# Fitting a nanobody to a helix-turn-helix protein

How does a binder cover a nonpolar patch bordered by both positive and negative charges? That is the problem at this largely helical site on an HTH cro/C1-type domain-containing protein from Roseobacteraceae, where leucine, methionine, alanine and isoleucine lie among arginines and acidic residues.

Target sequence: MDLLTKEKLARRHDDSVEACAIRLRAARLMTGLSQADAAAEAGASNTALNNAERARNYPQTKVMRWLYRAHRVDFNFLLAGEFSQLPADVQSAIFAILSDMNETPATDQKSN

Starting nanobody: EVQLVESGGGLVQAGGSLRLSCVASGIILEDRLTAWYRQPPGNERDWVATIKRELIIYADSVKGRFTVSRDNAKNTLYLQMNSLEPEDTATYYCWDVGLEIWGQGTLVTVSS

Structure prediction before any mutation:
């Protein structure tokens, strides 16, 4: 996957709540955990994680620390879309997920 | 109803091999982002490998030892595990990333 495609998928330098939600969801999906199980491991409520993945809030610090410590996804990826620092296997898995998320969400194909 | 059913687990000596199967119903695996995960006893679920079409990505811990393949006619995902080590002891799951659907899992025990 080329650099320009990675920049678009990660929404590099986009710190909006919408961009963070997309990266958070991809990181959570990479862990293989449901929202409920991921929230429990992070010490957060399922509602708080669901709201962050729905772009209602930025991710809670405790969720981001858990992803960093347990799954090697750092704050710069989650908040800013930087990715070159990610371990190679983590980067490959996350970009496979981001690419899949981008292909077919019917609701995301419509603009206002 | 979408279902994923893993099979092929069992007891094997270190250095041995096993082939796991994941049969899908209710979805067509060919275009799906799917993955193998494993959960060692008393530990968190670990990512093993991800597949979509021709894209196959492995965790660093299994590269060169494990191979993922898909038989589209049988709607089945395979995990060929070679050079097994006691650290590979886990329940192995297949997972559809987008639907967040797990199989029941199949237990692999590697004895020394």
């Amino acid at each position: 996957m080329d650099l320009l495609t990675k920049e678009k998928l990660a929404r590099r330098h986009d710190d909006s709540v919408e961009a963070c939600a997309i990266r958070l969801r991809a990181a959570r999906l990479m862990t293989g955990l449901s929202q409920a199980d991921a929230a429990a491991e992070a010490g957060a409520s399922n509602t708080a994680l669901n709201n962050a993945e729905r772009a209602r809030n930025y991710p809670q610090t405790k969720v981001m620390r858990w992803l960093y410590r347990a799954h090697r996804v750092d704050f710069n990826f989650l908040l800013a879309g930087e990715f070159s620092q990610l371990p190679a296997d983590v980067q490959s898995a996350i970009f496979a997920i981001l690419s899949d998320m981008n292909e077919t969400p019917a609701t995301d194909q419509k603009s206002n | 109803e979408v279902q994923l059913v893993e099979s092929g687990g069992g007891l094997v000596q270190a250095g041995g091999s096993l082939r796991l199967s994941c049969v899908a119903s209710g979805i067509i695996l060919e275009d799906r982002l799917t993955a193998w995960y494993r959960q060692p006893p008393g530990n968190e679920r670990d990512w093993v490998a991800t597949i979509k079409r021709e894209l196959i990505i492995y965790a660093d811990s299994v590269k060169g030892r494990f191979t993922v393949s898909r038989d589209n006619a049988k709607n089945t995902l395979y995990l060929q595990m070679n050079s097994l080590e006691p650290e590979d002891t886990a329940t192995y799951y297949c997972w559809d990333v987008g639907l967040e659907i797990w199989g029941q899992g199949t237990l692999v025990t590697v004895s020394s």

All structures here are predicted, and the binding outcomes are computed from them rather than measured. Each round makes substitutions in the parent sequence, the best design so far, and is compared with it. Numbering is sequential along each chain and follows no antibody scheme.

## The CDRs and the target helices

Round 1. What does L33I do in CDR1, where the binder's leucine rests against target A96, I97 and D100?

Prediction: Binding is much weaker, and the nanobody has no reliable placement. Isoleucine is just as large and nonpolar but branches nearer the backbone, so shape probably matters here.

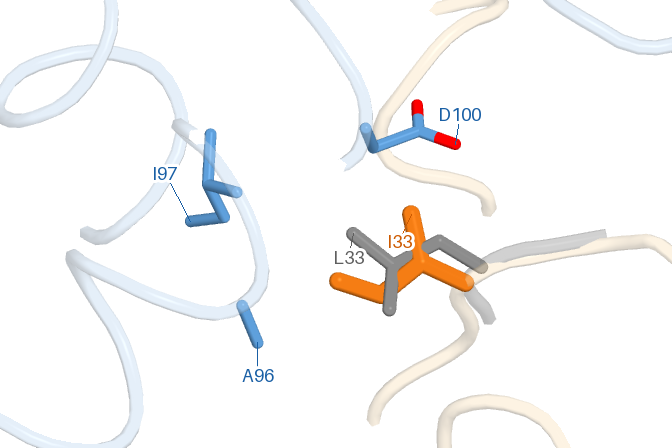
L33I beside target A96, I97 and D100, with the old side chain gray, the new one orange and target residues blue. The close-ups each come from a single predicted structure, whose polar contacts are dashed; some don't hold up in repeat predictions, and the text doesn't count them.

Round 2. Binder R53 has no steady partner, while I57 lies against target S92. What follows from R53Y with I57L?

Prediction: The pair makes predicted binding far weaker. The complex is too uncertain to read new contacts from, and this round cannot separate the two substitutions.

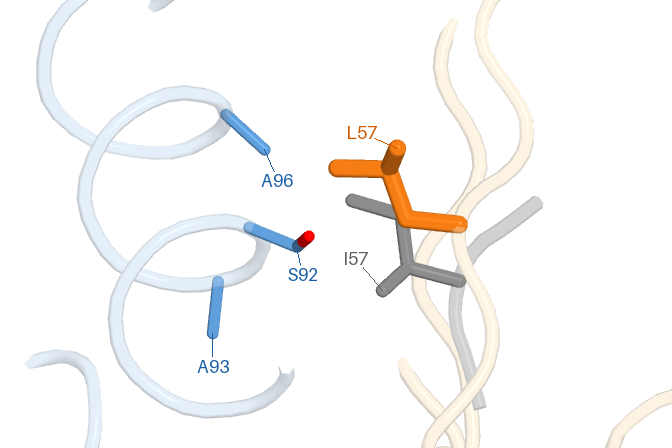
I57L with target S92, A93 and A96.

Round 3. What about Y58G with E100K? Binder Y58 grazes target D89, and E100 forms a salt bridge with target R28 while touching L29.

Prediction: Computed binding is much weaker, with no dependable arrangement of the chains. Lysine may be repelled by target R28, though glycine could also loosen CDR2.

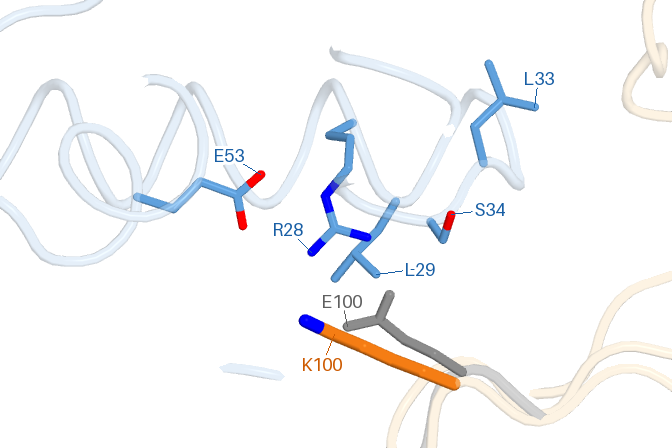
E100K overlaid on the parent sequence's pose, near target R28, L29 and S34.

Round 4. Binder I56 makes no lasting contact with the target. Does I56R matter?

Prediction: Binding is predicted to be stronger, and I56R enters the parent sequence. The new arginine has no steady partner either, but binder R53 gains a salt bridge with target E103. The benefit seems indirect, perhaps a shift in CDR2 or extra positive charge near an acidic surface.

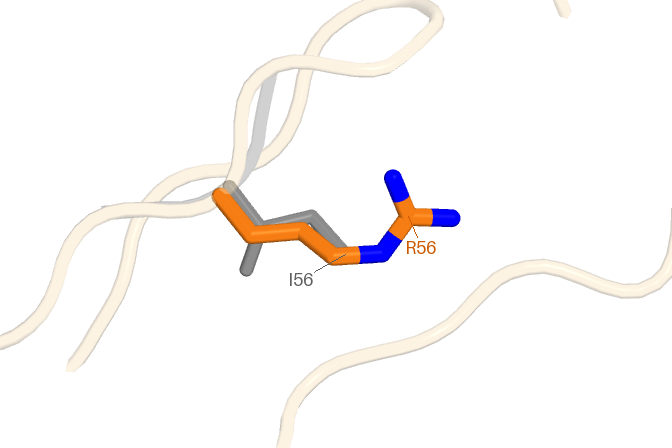
I56R, with no target residue close enough to draw.

Round 5. Binder I57 touches target S92, and E100 now pairs with target R25 and R28 beside L29. How do I57K and E100D fare together?

Prediction: Modelled binding becomes far weaker, and no trustworthy complex emerges. Aspartate keeps the charge but may fall short of the arginines, while lysine puts a charge into a packing position. Either could be responsible.

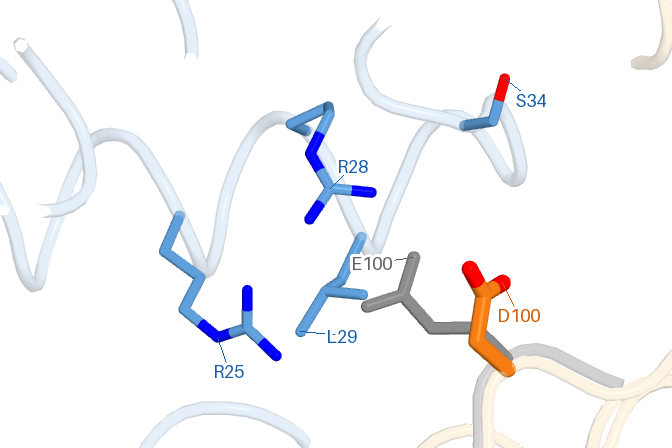
E100D superimposed on the parent sequence's pose, with target R25, R28, L29 and S34.

Round 6. What happens when L33S puts a small polar residue where the binder's leucine meets target A96, I97 and D100?

Prediction: Much weaker binding is expected, and the nanobody's position is uncertain. Serine presumably cannot fill the space that leucine fits.

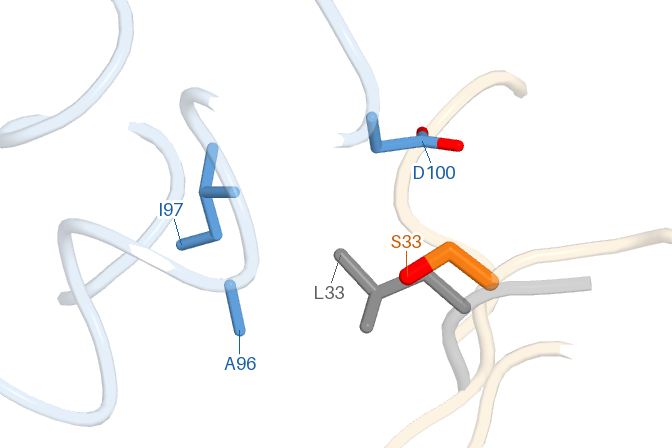
L33S with target A96, I97 and D100.

Round 7. How does L33P behave at that same contact with target A96, I97 and D100?

Prediction: Binding again comes out far weaker in the model, without a credible placement. Proline lacks leucine's reach and restricts the backbone, and either feature could spoil the fit.

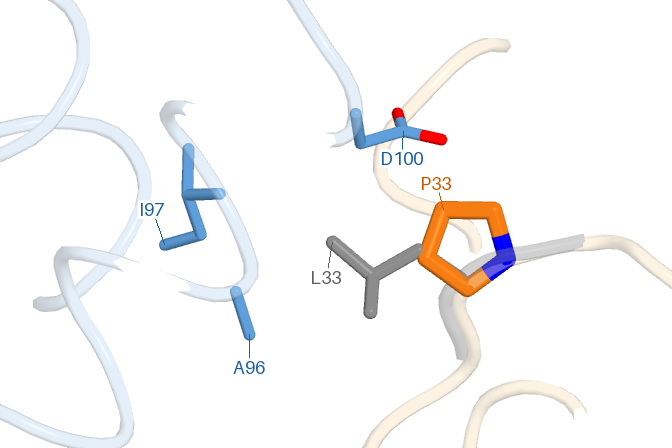
L33P laid onto the parent sequence's pose, beside target A96, I97 and D100.

## The nonpolar patch and its acidic border

Round 8. Binder Y58 only brushes target D89. What does removing its hydroxyl through Y58F do?

Prediction: Computed binding is essentially unchanged, so the parent sequence keeps tyrosine. Phenylalanine makes the same glancing contact, suggesting that the hydroxyl contributes little.

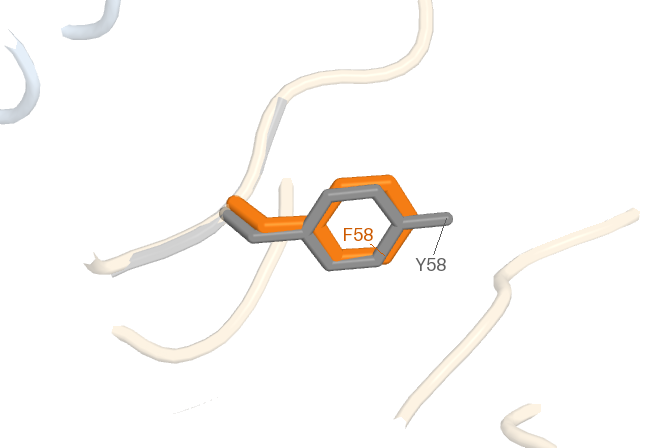
Y58F, with no target residue near enough to show.

Round 9. Binder T50 has no consistent contact, and V97 sits against target L29 and I97. What comes of T50M with V97T?

Prediction: Binding is modelled as much stronger, and both substitutions are carried forward. M50 reaches target A93, while T97 retains target L29 but loses I97. The long, flexible methionine plausibly covers nonpolar surface beyond threonine's reach, although neither substitution is tested alone.

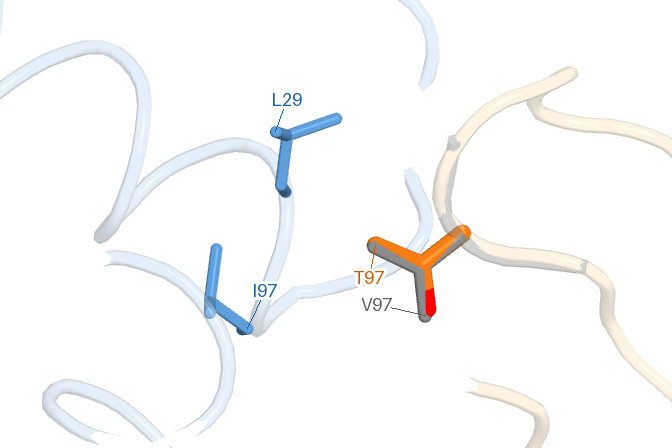
V97T with target L29 and I97.

Round 10. What if L33M accompanies R53K, changing the leucine against target A96, I97 and D100 and the arginine paired with target E103?

Prediction: The result is far weaker predicted binding. M33 keeps leucine's neighbours and binder M50 gains target I97, but K53 loses the salt bridge. That loss, a poorer methionine fit, or both may explain the drop.

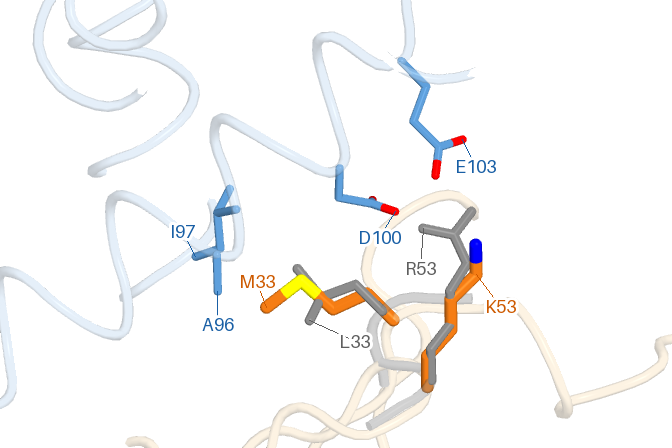
L33M and R53K with target A96, I97, D100 and E103.

Round 11. Binder K52 forms salt bridges with target D100 and E103, whereas L99 has no regular partner. What is the effect of K52Y with L99Q?

Prediction: Expected binding is much weaker, and the docking is unresolved. Tyrosine cannot replace a positive charge between two acids, which is the likelier cause, but L99Q may contribute.

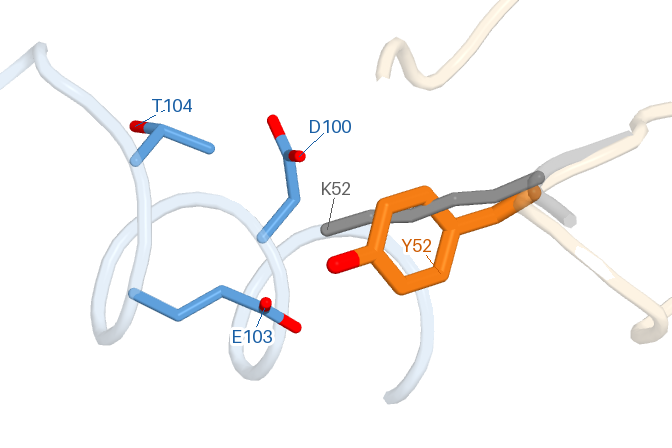
K52Y overlaid on the parent sequence's pose, with target D100, E103 and T104.

Round 12. Does I28T make a difference at a CDR1 position with no steady hold on the target?

Prediction: Modelled binding stays about level, and I28T is not kept. Threonine also stays out of the interface, which probably explains the tolerance.

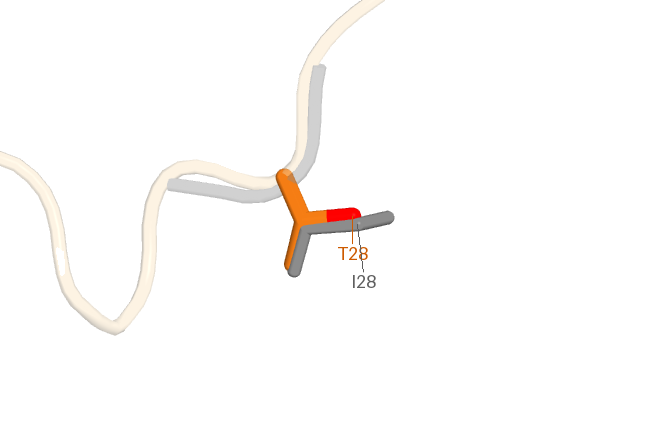
I28T, with no target residue within drawing range.

## CDR3, CDR2 and the framework face

Round 13. Binder W95 leans on G32 in a target loop. What does shrinking it through W95S do?

Prediction: Stronger binding is predicted, and W95S joins the parent sequence. Serine makes no steady target contact, but binder W47 now reaches target M30, and binder M50 reaches target I97. Removing the bulky ring may let these side chains settle closer to the nonpolar patch.

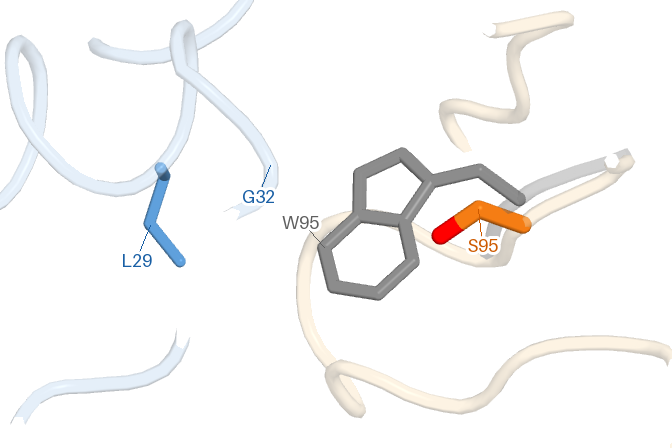
W95S with target L29 and G32.

Round 14. Binder I57 now contacts target S92 and A93, and A59 skims target D89. How does I57V with A59F compare?

Prediction: There is little change in predicted binding, and the parent sequence stands. V57 keeps both contacts, while F59 only grazes target R72 and D89. Binder L55 gains target A96, and binder D60 no longer sits near the like charge of target D89, yet these changes bring no clear benefit.

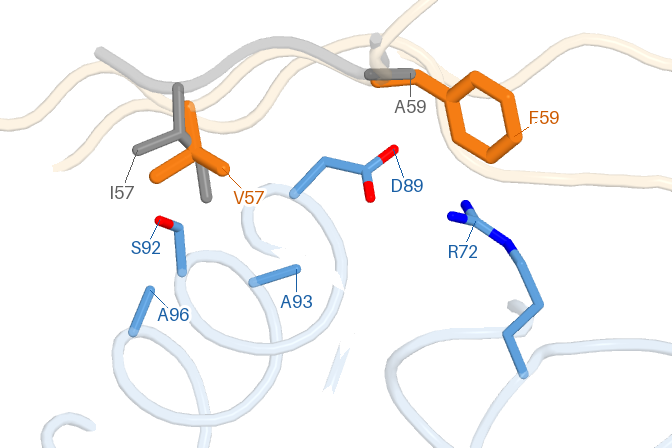
I57V and A59F with target R72, D89, S92, A93 and A96.

Round 15. What does E100N do to the binder, whose glutamate bridges target R25 and R28 and rests on L29?

Prediction: It makes computed binding much weaker. Asparagine loses those contacts and merely brushes target S34. Binder Y37 also loses its hydrogen bond to the backbone of target M30, while binder E44 comes against target E41. This single substitution suggests that glutamate's charge, its reach or both are needed, in keeping with rounds 3 and 5.

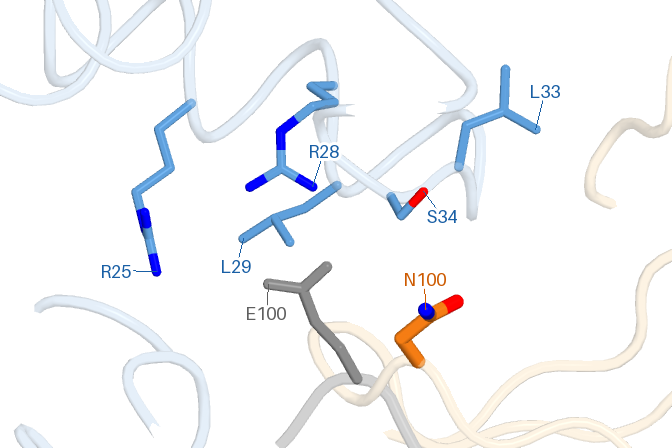
E100N with target R25, R28, L29 and S34.

Round 16. Binder M50 lies across target A93 and I97. What happens with M50K?

Prediction: Far weaker binding is expected, with no convincing bound arrangement. Lysine is similarly long and flexible, but burying its charge against nonpolar residues is probably costly.

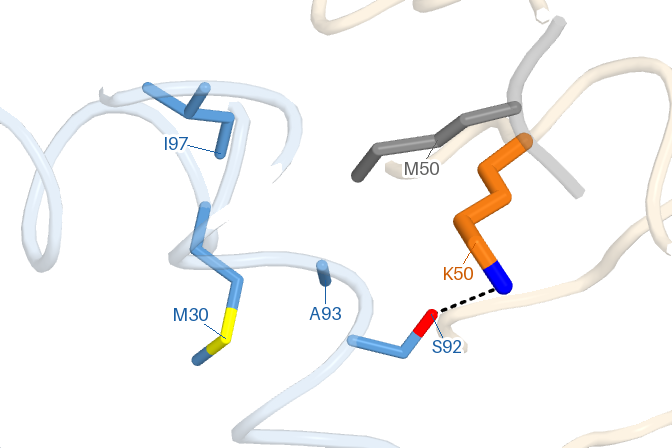
M50K with target M30, S92, A93 and I97.

Round 17. What does I57L do alone, where the binder's isoleucine meets target S92 and A93?

Prediction: Binding is computed to be about the same, so isoleucine stays. Leucine retains only target S92. Binder Y37 gains target T31 but loses its hydrogen bond to the M30 backbone, and binder E44 touches target E41 and hydrogen-bonds to W66. This tolerance points toward R53Y as the problem in round 2, although the parent sequence has since changed.

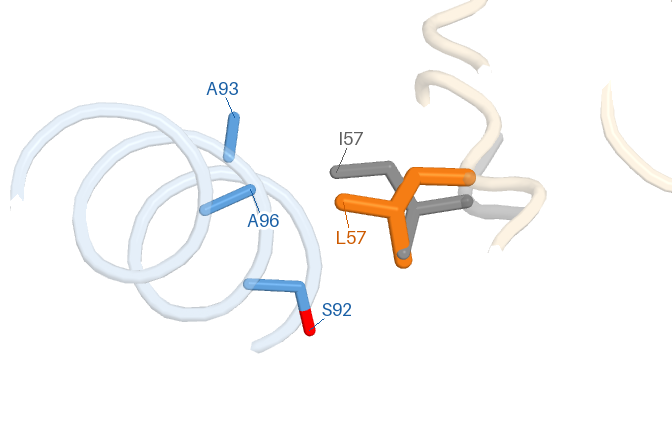
I57L beside target S92, A93 and A96.

## The whole interface

The best design carries T50M, I56R, W95S and V97T. Its predicted binding is much stronger than that of the starting nanobody, and its interface is modelled with confidence.

Final sequence: EVQLVESGGGLVQAGGSLRLSCVASGIILEDRLTAWYRQPPGNERDWVAMIKRELRIYADSVKGRFTVSRDNAKNTLYLQMNSLEPEDTATYYCSDTGLEIWGQGTLVTVSS

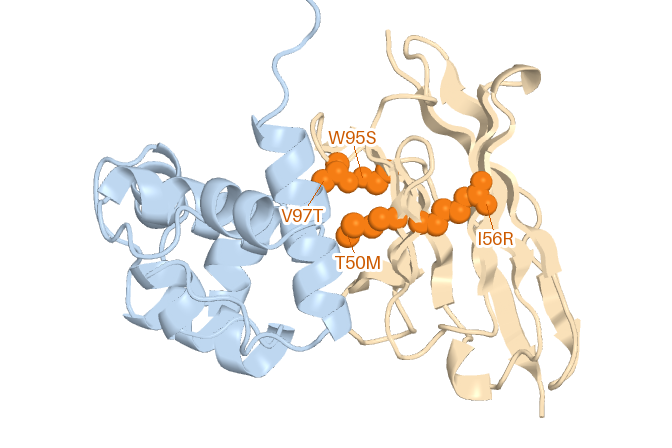
The final complex, with the target pale blue, the binder pale orange and side chains that differ from the start as orange spheres.

What does this target want from a binder? The predictions favor well-fitted nonpolar side chains over the patch: leucine at binder position 33 against target A96 and I97, and methionine at 50 against target A93 and I97. Position 57 accepts isoleucine, leucine or valine, and a small serine suits 95 better than tryptophan. In the framework, Y37 and R45 hydrogen-bond to the target backbone while W47 and W102 add packing, though none is tested by substitution.

Around the patch, the predictions favor long, complementary charged side chains: binder E100 facing target R25 and R28, K52 facing target D100 and E103, and R53 facing target E103, with R56 apparently helping indirectly. They argue against reshaping binder L33, placing lysine at 50 or neutralizing E100. Designs that shorten or reverse that acid, or replace K52 or R53, also have much weaker predicted binding, although this evidence comes only from paired substitutions.